The surface that the binder covers on its target, bacterial 1-deoxy-D-xylulose-5-phosphate synthase, combines the start of the chain, short strands, loops and helices. Hydrophobic side chains lie among serines, threonines and charged residues.

The target sequence is: MTKLRDGNDVAIFGSGIMVSKALEAAKALELEGISVRVLNISTIKPLDREAVIRYASGVDAIVTAEEHTIIGGIGSAVVEALRGVSHAPVEFVGVPDTFGISAEGYGELLTHFKLTSEEVARTVRTLLKGDKK

The starting design is a three-helix minibinder of 74 residues: SHEEISQAVERLVAEIIRAKGGRLTERERKIADVIMIINNMVYISFLMREFGASEENIRQFIREELERIRAVLQ

Both the structures and the effects of changes on binding are computed, not measured. Each trial alters the template, meaning the best design so far, and every change is to a binder residue.

What does Ile44Trp do in helix 2?

Prediction: The design ranks far lower, and no reliable bound structure emerges. The isoleucine rests against target Val19, Ser20 and Leu23, where there is probably no room for tryptophan's double ring.

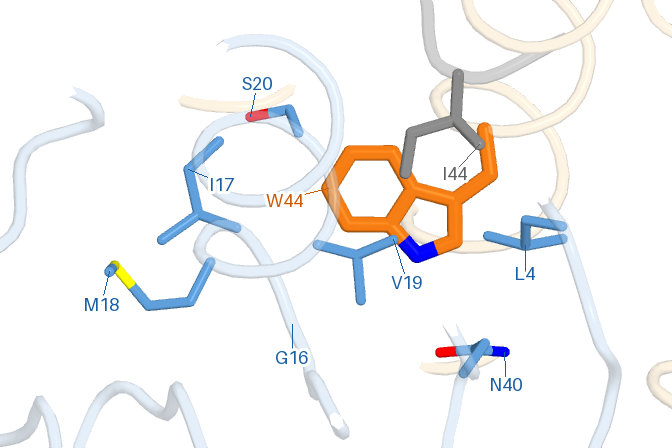
Ile44Trp near target Leu4, Val19 and Ser20, with the old side chain gray, the new one orange and target residues blue. Each close-up shows one of several predicted models, with close polar atoms joined by dashes; only those that persist from model to model count as bonds in the text.

How does Arg18His + Phe61Ser fare?

Prediction: The effect is strongly negative, and the binder cannot be placed with confidence. In the template, Arg18 on helix 1 forms a salt bridge with target Glu108, while Phe61 on helix 3 lies against target Leu4 and Asn40. Losing either could matter.

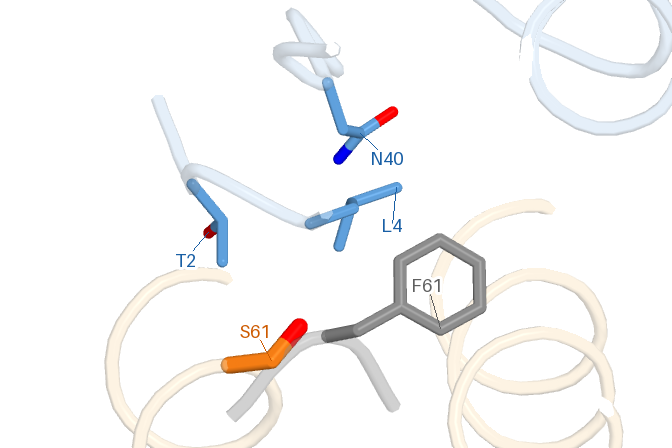
Phe61Ser beside target Thr2, Leu4 and Asn40.

What follows from Ile17Val in helix 1?

Prediction: The rank is about the same, so the template stays. The isoleucine only grazes target Glu104, whereas the valine meets target Tyr106, as does binder Val13. New contacts need not bring a predicted gain.

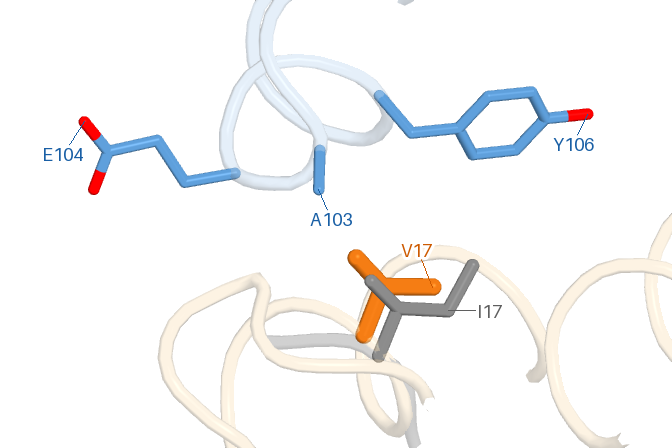
Ile17Val with target Ala103, Glu104 and Tyr106.

Where does Asn40Arg + Glu64Gln rank?

Prediction: It ranks lower. On helix 2, the arginine keeps the contact with target Ile17 and adds packing against target Gly16, a salt bridge to Glu67 and a hydrogen bond to Tyr106. On helix 3, the glutamine's backbone hydrogen bond goes to target Thr2 instead of Met1. Binder Arg18, Met36 and Tyr43 lose interactions, which may outweigh the gains.

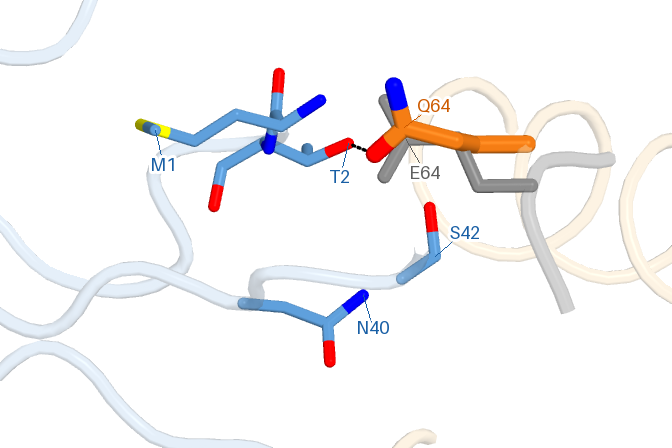
Glu64Gln among target Met1, Thr2, Asn40 and Ser42.

What is the effect of Ile17Leu + Arg18Ile?

Prediction: It is roughly neutral, and neither change is kept. The leucine reaches target Tyr106, while Ile18 gives up the salt bridge to target Glu108. Either that bridge is worth little or the new packing offsets its loss.

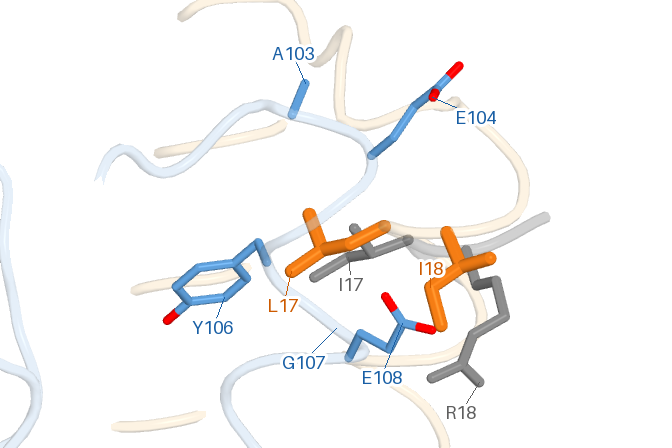
Ile17Leu + Arg18Ile near target Glu104, Tyr106 and Glu108.

How does Leu47Ile in helix 2 compare with the template?

Prediction: By the model, this design is less likely to bind. Both isomers touch target Ser20 and Leu23, but neighbouring binder Tyr43 stops packing against target Glu24, and binder Arg18 loses its salt bridge. Isoleucine branches closer to the backbone, which may alter how the helix sits.

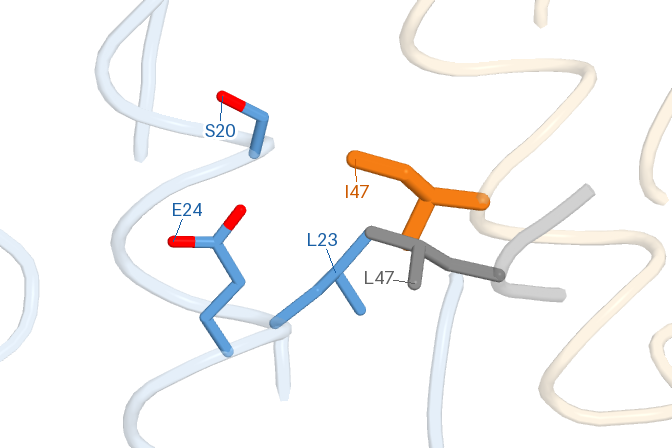
Leu47Ile against target Ser20, Leu23 and Glu24.

What happens with Ile44Ser?

Prediction: The design ranks higher and becomes the template. Serine trades packing against target Val19, Ser20 and Leu23 for a hydrogen bond to the Ser20 backbone. Binder Asn40 now bonds to target Ser20 too, and binder Glu10 leaves target Ile17 for a salt bridge with Lys21. Given the tryptophan result, a small residue plausibly lets the helices settle together.

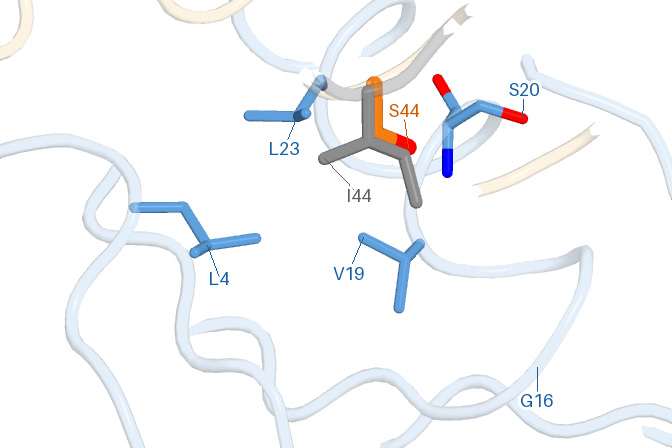
Ile44Ser facing target Val19, Ser20 and Leu23.

What does Phe51Met + Glu64Asn do to this template?

Prediction: The effect is negative. Methionine touches target Arg5, Leu23 and Lys27 as the phenylalanine does, but lacks its broad, rigid face. The shorter asparagine keeps the hydrogen bond to target Thr2 but lets go of target Met1 and Asn40. Either change could be responsible.

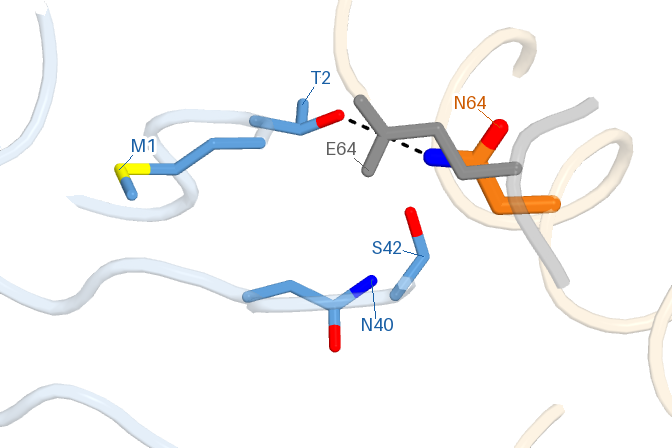
Glu64Asn with target Met1, Thr2, Asn40 and Ser42.

How does the design respond to Asn40Val + Phe61Ser?

Prediction: It is much less likely to bind, by the model. Valine sits against target Gly16 and Ile17 but cannot keep the asparagine's hydrogen bonds to Ser20. Serine hardly reaches target Leu4, leaving open the patch that the ring covers on target Leu4, Val19 and Asn40. Both trials containing Phe61Ser fall steeply, which implicates it without isolating it.

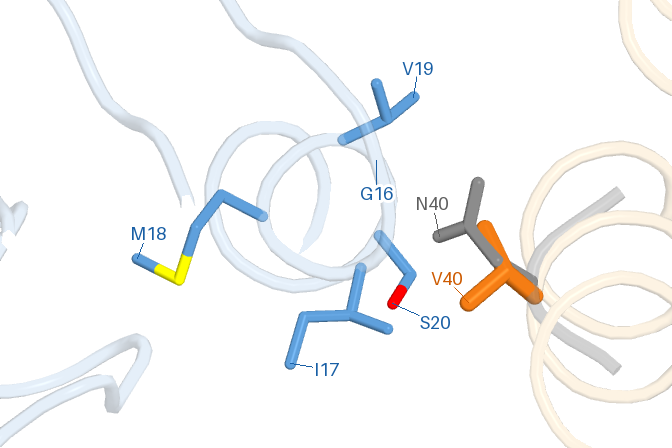
Asn40Val beside target Gly16, Ile17 and Ser20.

What comes of Arg29Trp in helix 2?

Prediction: The rank holds about level, and the template is unchanged. Tryptophan lies against target Ala103 and Tyr106, which the arginine only brushes. Extra packing at this edge seems to add little.

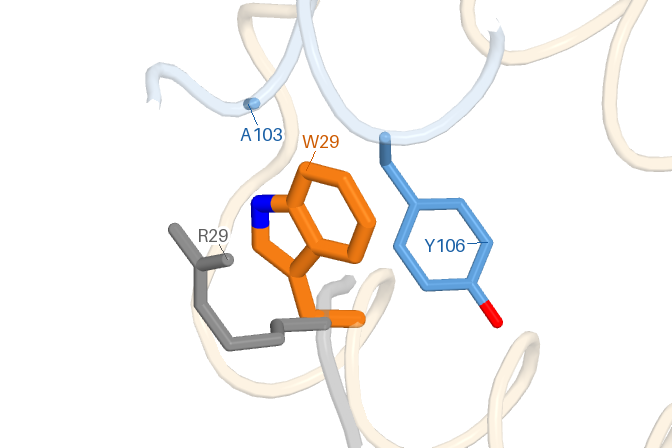
Arg29Trp next to target Ala103 and Tyr106.

Where does Phe61Lys + Arg68Lys leave the design?

Prediction: It ranks far lower, with no dependable model of the complex. Position 68, which touches target Ser42 in the template, stays positive. Position 61 exchanges a ring for a charge beside hydrophobic target Leu4 and Val19. Burying a charge is costly, so this is the likelier cause.

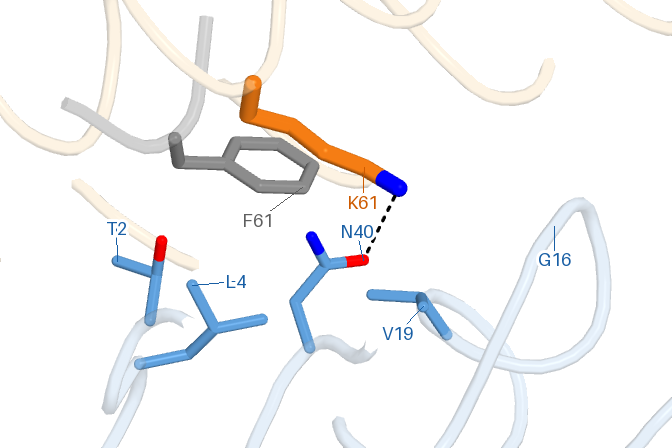
Phe61Lys near target Leu4, Val19 and Asn40.

What about Phe51Arg?

Prediction: The effect is negative. The binder shifts on the target, and the arginine only skims target Ile70 and Ala103, away from the ring's place on Arg5, Leu23 and Lys27. The positive charges of target Arg5 and Lys27 may repel it, whereas their hydrocarbon stems can support a ring.

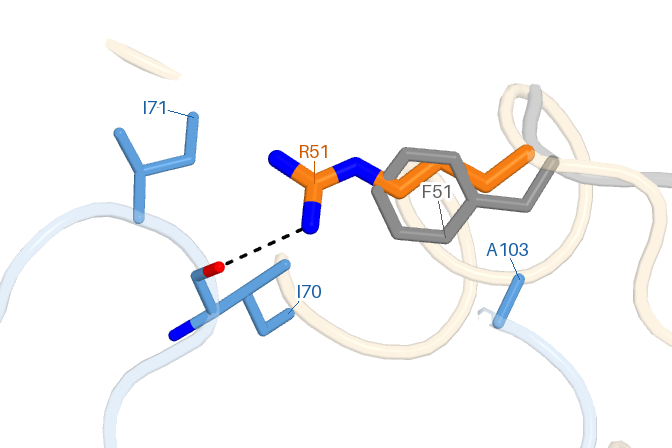
Phe51Arg near target Ile70, Ile71 and Ala103, with the old binder laid onto the new pose.

How does Asn40Thr + Tyr43His fare?

Prediction: The model finds this design more likely to bind, and both changes enter the template. Threonine stays against target Ile17 without the asparagine's hydrogen bonds to Ser20. Histidine, like tyrosine, touches target Ser20 and Glu24 and hydrogen-bonds to the latter. The contacts do not explain the gain, and neither change can be credited alone.

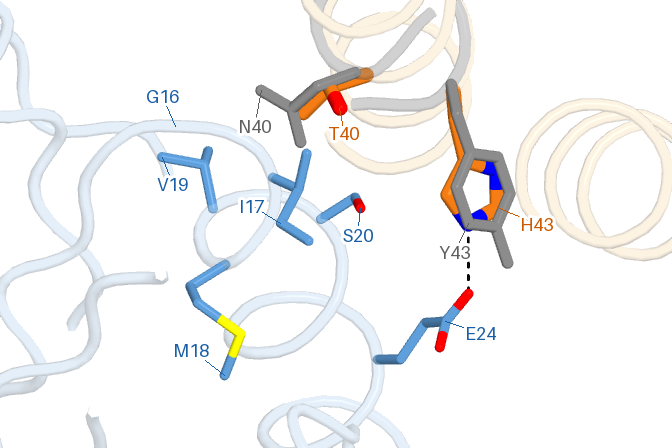
Asn40Thr + Tyr43His along target Ile17, Ser20 and Glu24.

What does Arg68Glu do in helix 3?

Prediction: The effect is positive, and the change is carried forward. Where arginine simply rests on target Ser42, glutamate hydrogen-bonds to it and to the target Thr43 backbone, and touches target Ile44. Binder Glu67 gains a salt bridge with target Lys45, and binder Ala71 meets target Ile44. A carboxylate probably suits this loop because it accepts hydrogen bonds and complements the nearby lysine.

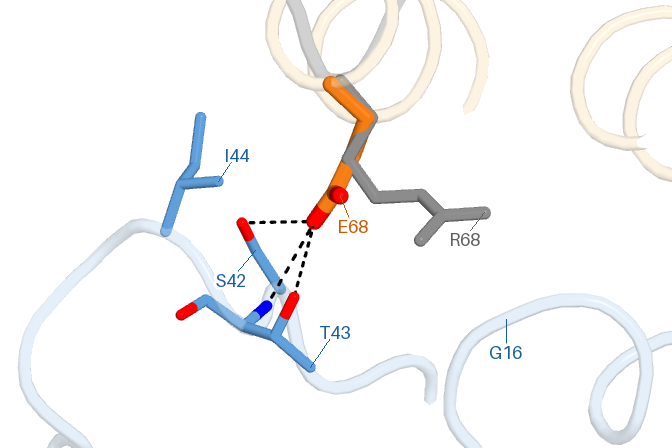
Arg68Glu at target Ser42, Thr43 and Ile44.

Where does Ala14Ser in helix 1 rank?

Prediction: It ranks about level with the template and is not kept. The hydroxyl bonds to the backbone of target Gly107, which alanine scarcely reaches, while binder Ala71 loses touch with target Ile44. The new bond may merely replace one to water.

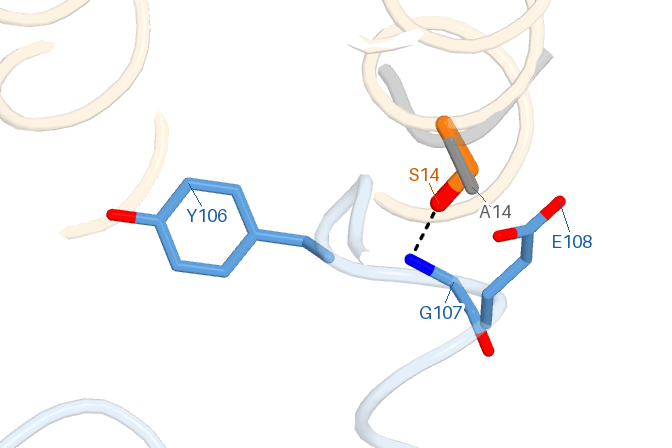
Ala14Ser beside target Tyr106, Gly107 and Glu108.

What is the effect of Glu10Ala?

Prediction: Binding becomes less likely, by the model. Alanine cannot make the salt bridge to target Lys21 and finds no lasting partner, and binder Met36 and Asn57 also lose contacts. The charge pair probably helps hold helix 1 on the target.

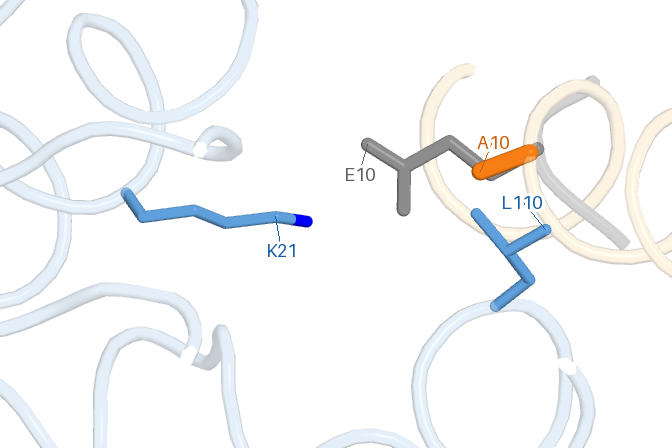
Glu10Ala with target Lys21 and Leu110.

How does Phe61Met compare?

Prediction: The design ranks lower. Methionine keeps the contact with target Leu4 but misses target Val19 and Asn40. Binder Glu64 and Glu68 also lose their bonds to the target backbone. Hydrophobicity alone seems insufficient, and the ring's shape may help seat helix 3.

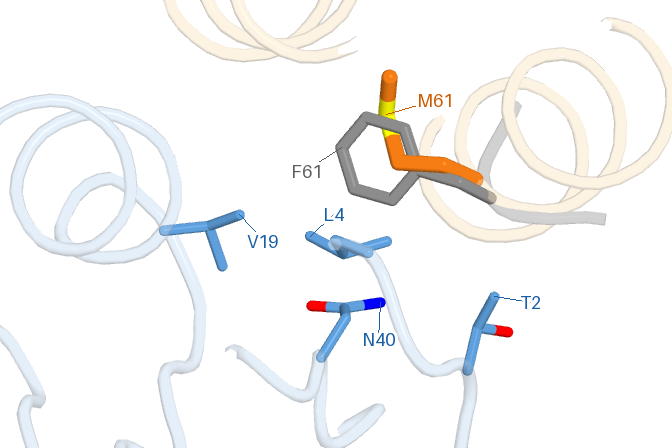
Phe61Met among target Thr2, Leu4, Val19 and Asn40.

What follows from Glu3Asp in helix 1?

Prediction: The effect is about neutral, so the template stands. The shorter aspartate no longer packs against target Glu24 but still puts a negative charge near it, so any repulsion presumably remains.

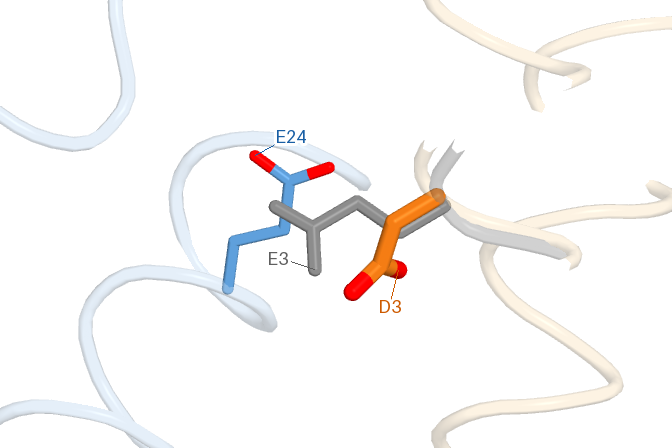
Glu3Asp near target Glu24.

What happens with Arg18His + Ser44Tyr?

Prediction: The design ranks far lower, and its placement on the target is uncertain. In the template, binder Arg18 only grazes target Thr111, and Ser44 sits lightly by target Val19, Ser20 and Leu23. Crowding by tyrosine would echo the tryptophan result, though Arg18His is never tested alone and may contribute.

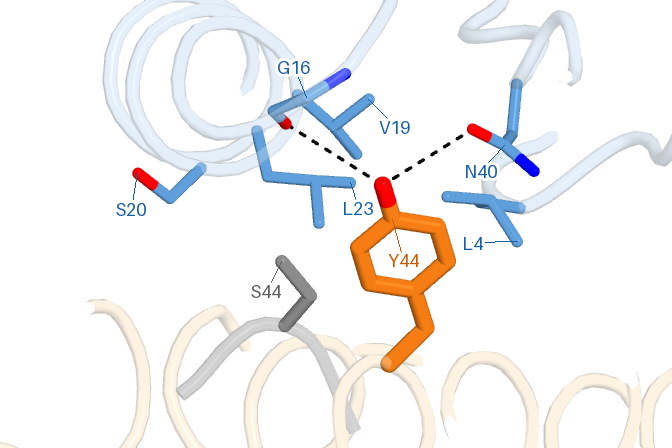
Ser44Tyr facing target Val19, Ser20 and Leu23.

The best design overall carries Asn40Thr + Tyr43His + Ile44Ser + Arg68Glu. It ranks far higher than the starting design, and its interface is predicted with confidence.

Its sequence is: SHEEISQAVERLVAEIIRAKGGRLTERERKIADVIMIINTMVHSSFLMREFGASEENIRQFIREELEEIRAVLQ

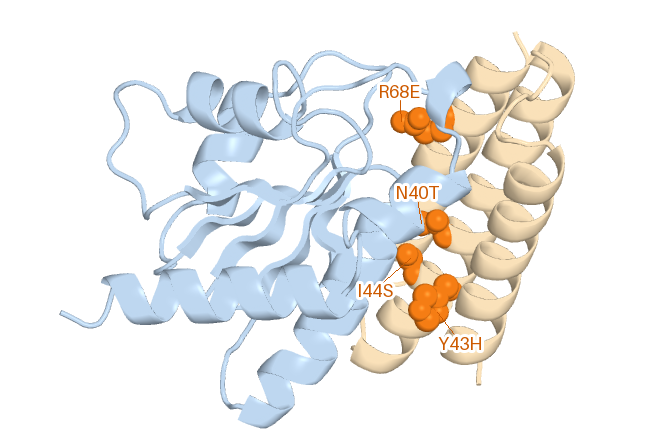
The final complex, with the target pale blue, the binder pale orange and side chains that differ from the start as orange spheres.

For this target, the predictions favor a hydrophobic centre supplied by binder helices 2 and 3. Phe61 covers target Leu4, Val19 and Asn40, Phe51 lies on target Arg5, Leu23 and Lys27, and Leu47 meets target Leu23. Binder position 44 does best with a small serine. Thr40 and His43 are favored as a pair, facing target Ile17, Ser20 and Glu24.

Around that centre, the predictions favor acidic binder residues with suitable partners: Glu10 opposite target Lys21, and Glu68 at target Ser42 and Thr43. Binder Glu64, which bonds to the start of the target chain, also looks worth keeping, though it is changed only alongside other residues.

The predictions argue against bulky rings at binder position 44, replacing either interface phenylalanine, isoleucine at 47 and removing the charge at 10. Added contacts from positions 14, 17 and 29 to the target's Ala103 to Gly107 stretch leave predicted binding about where it is.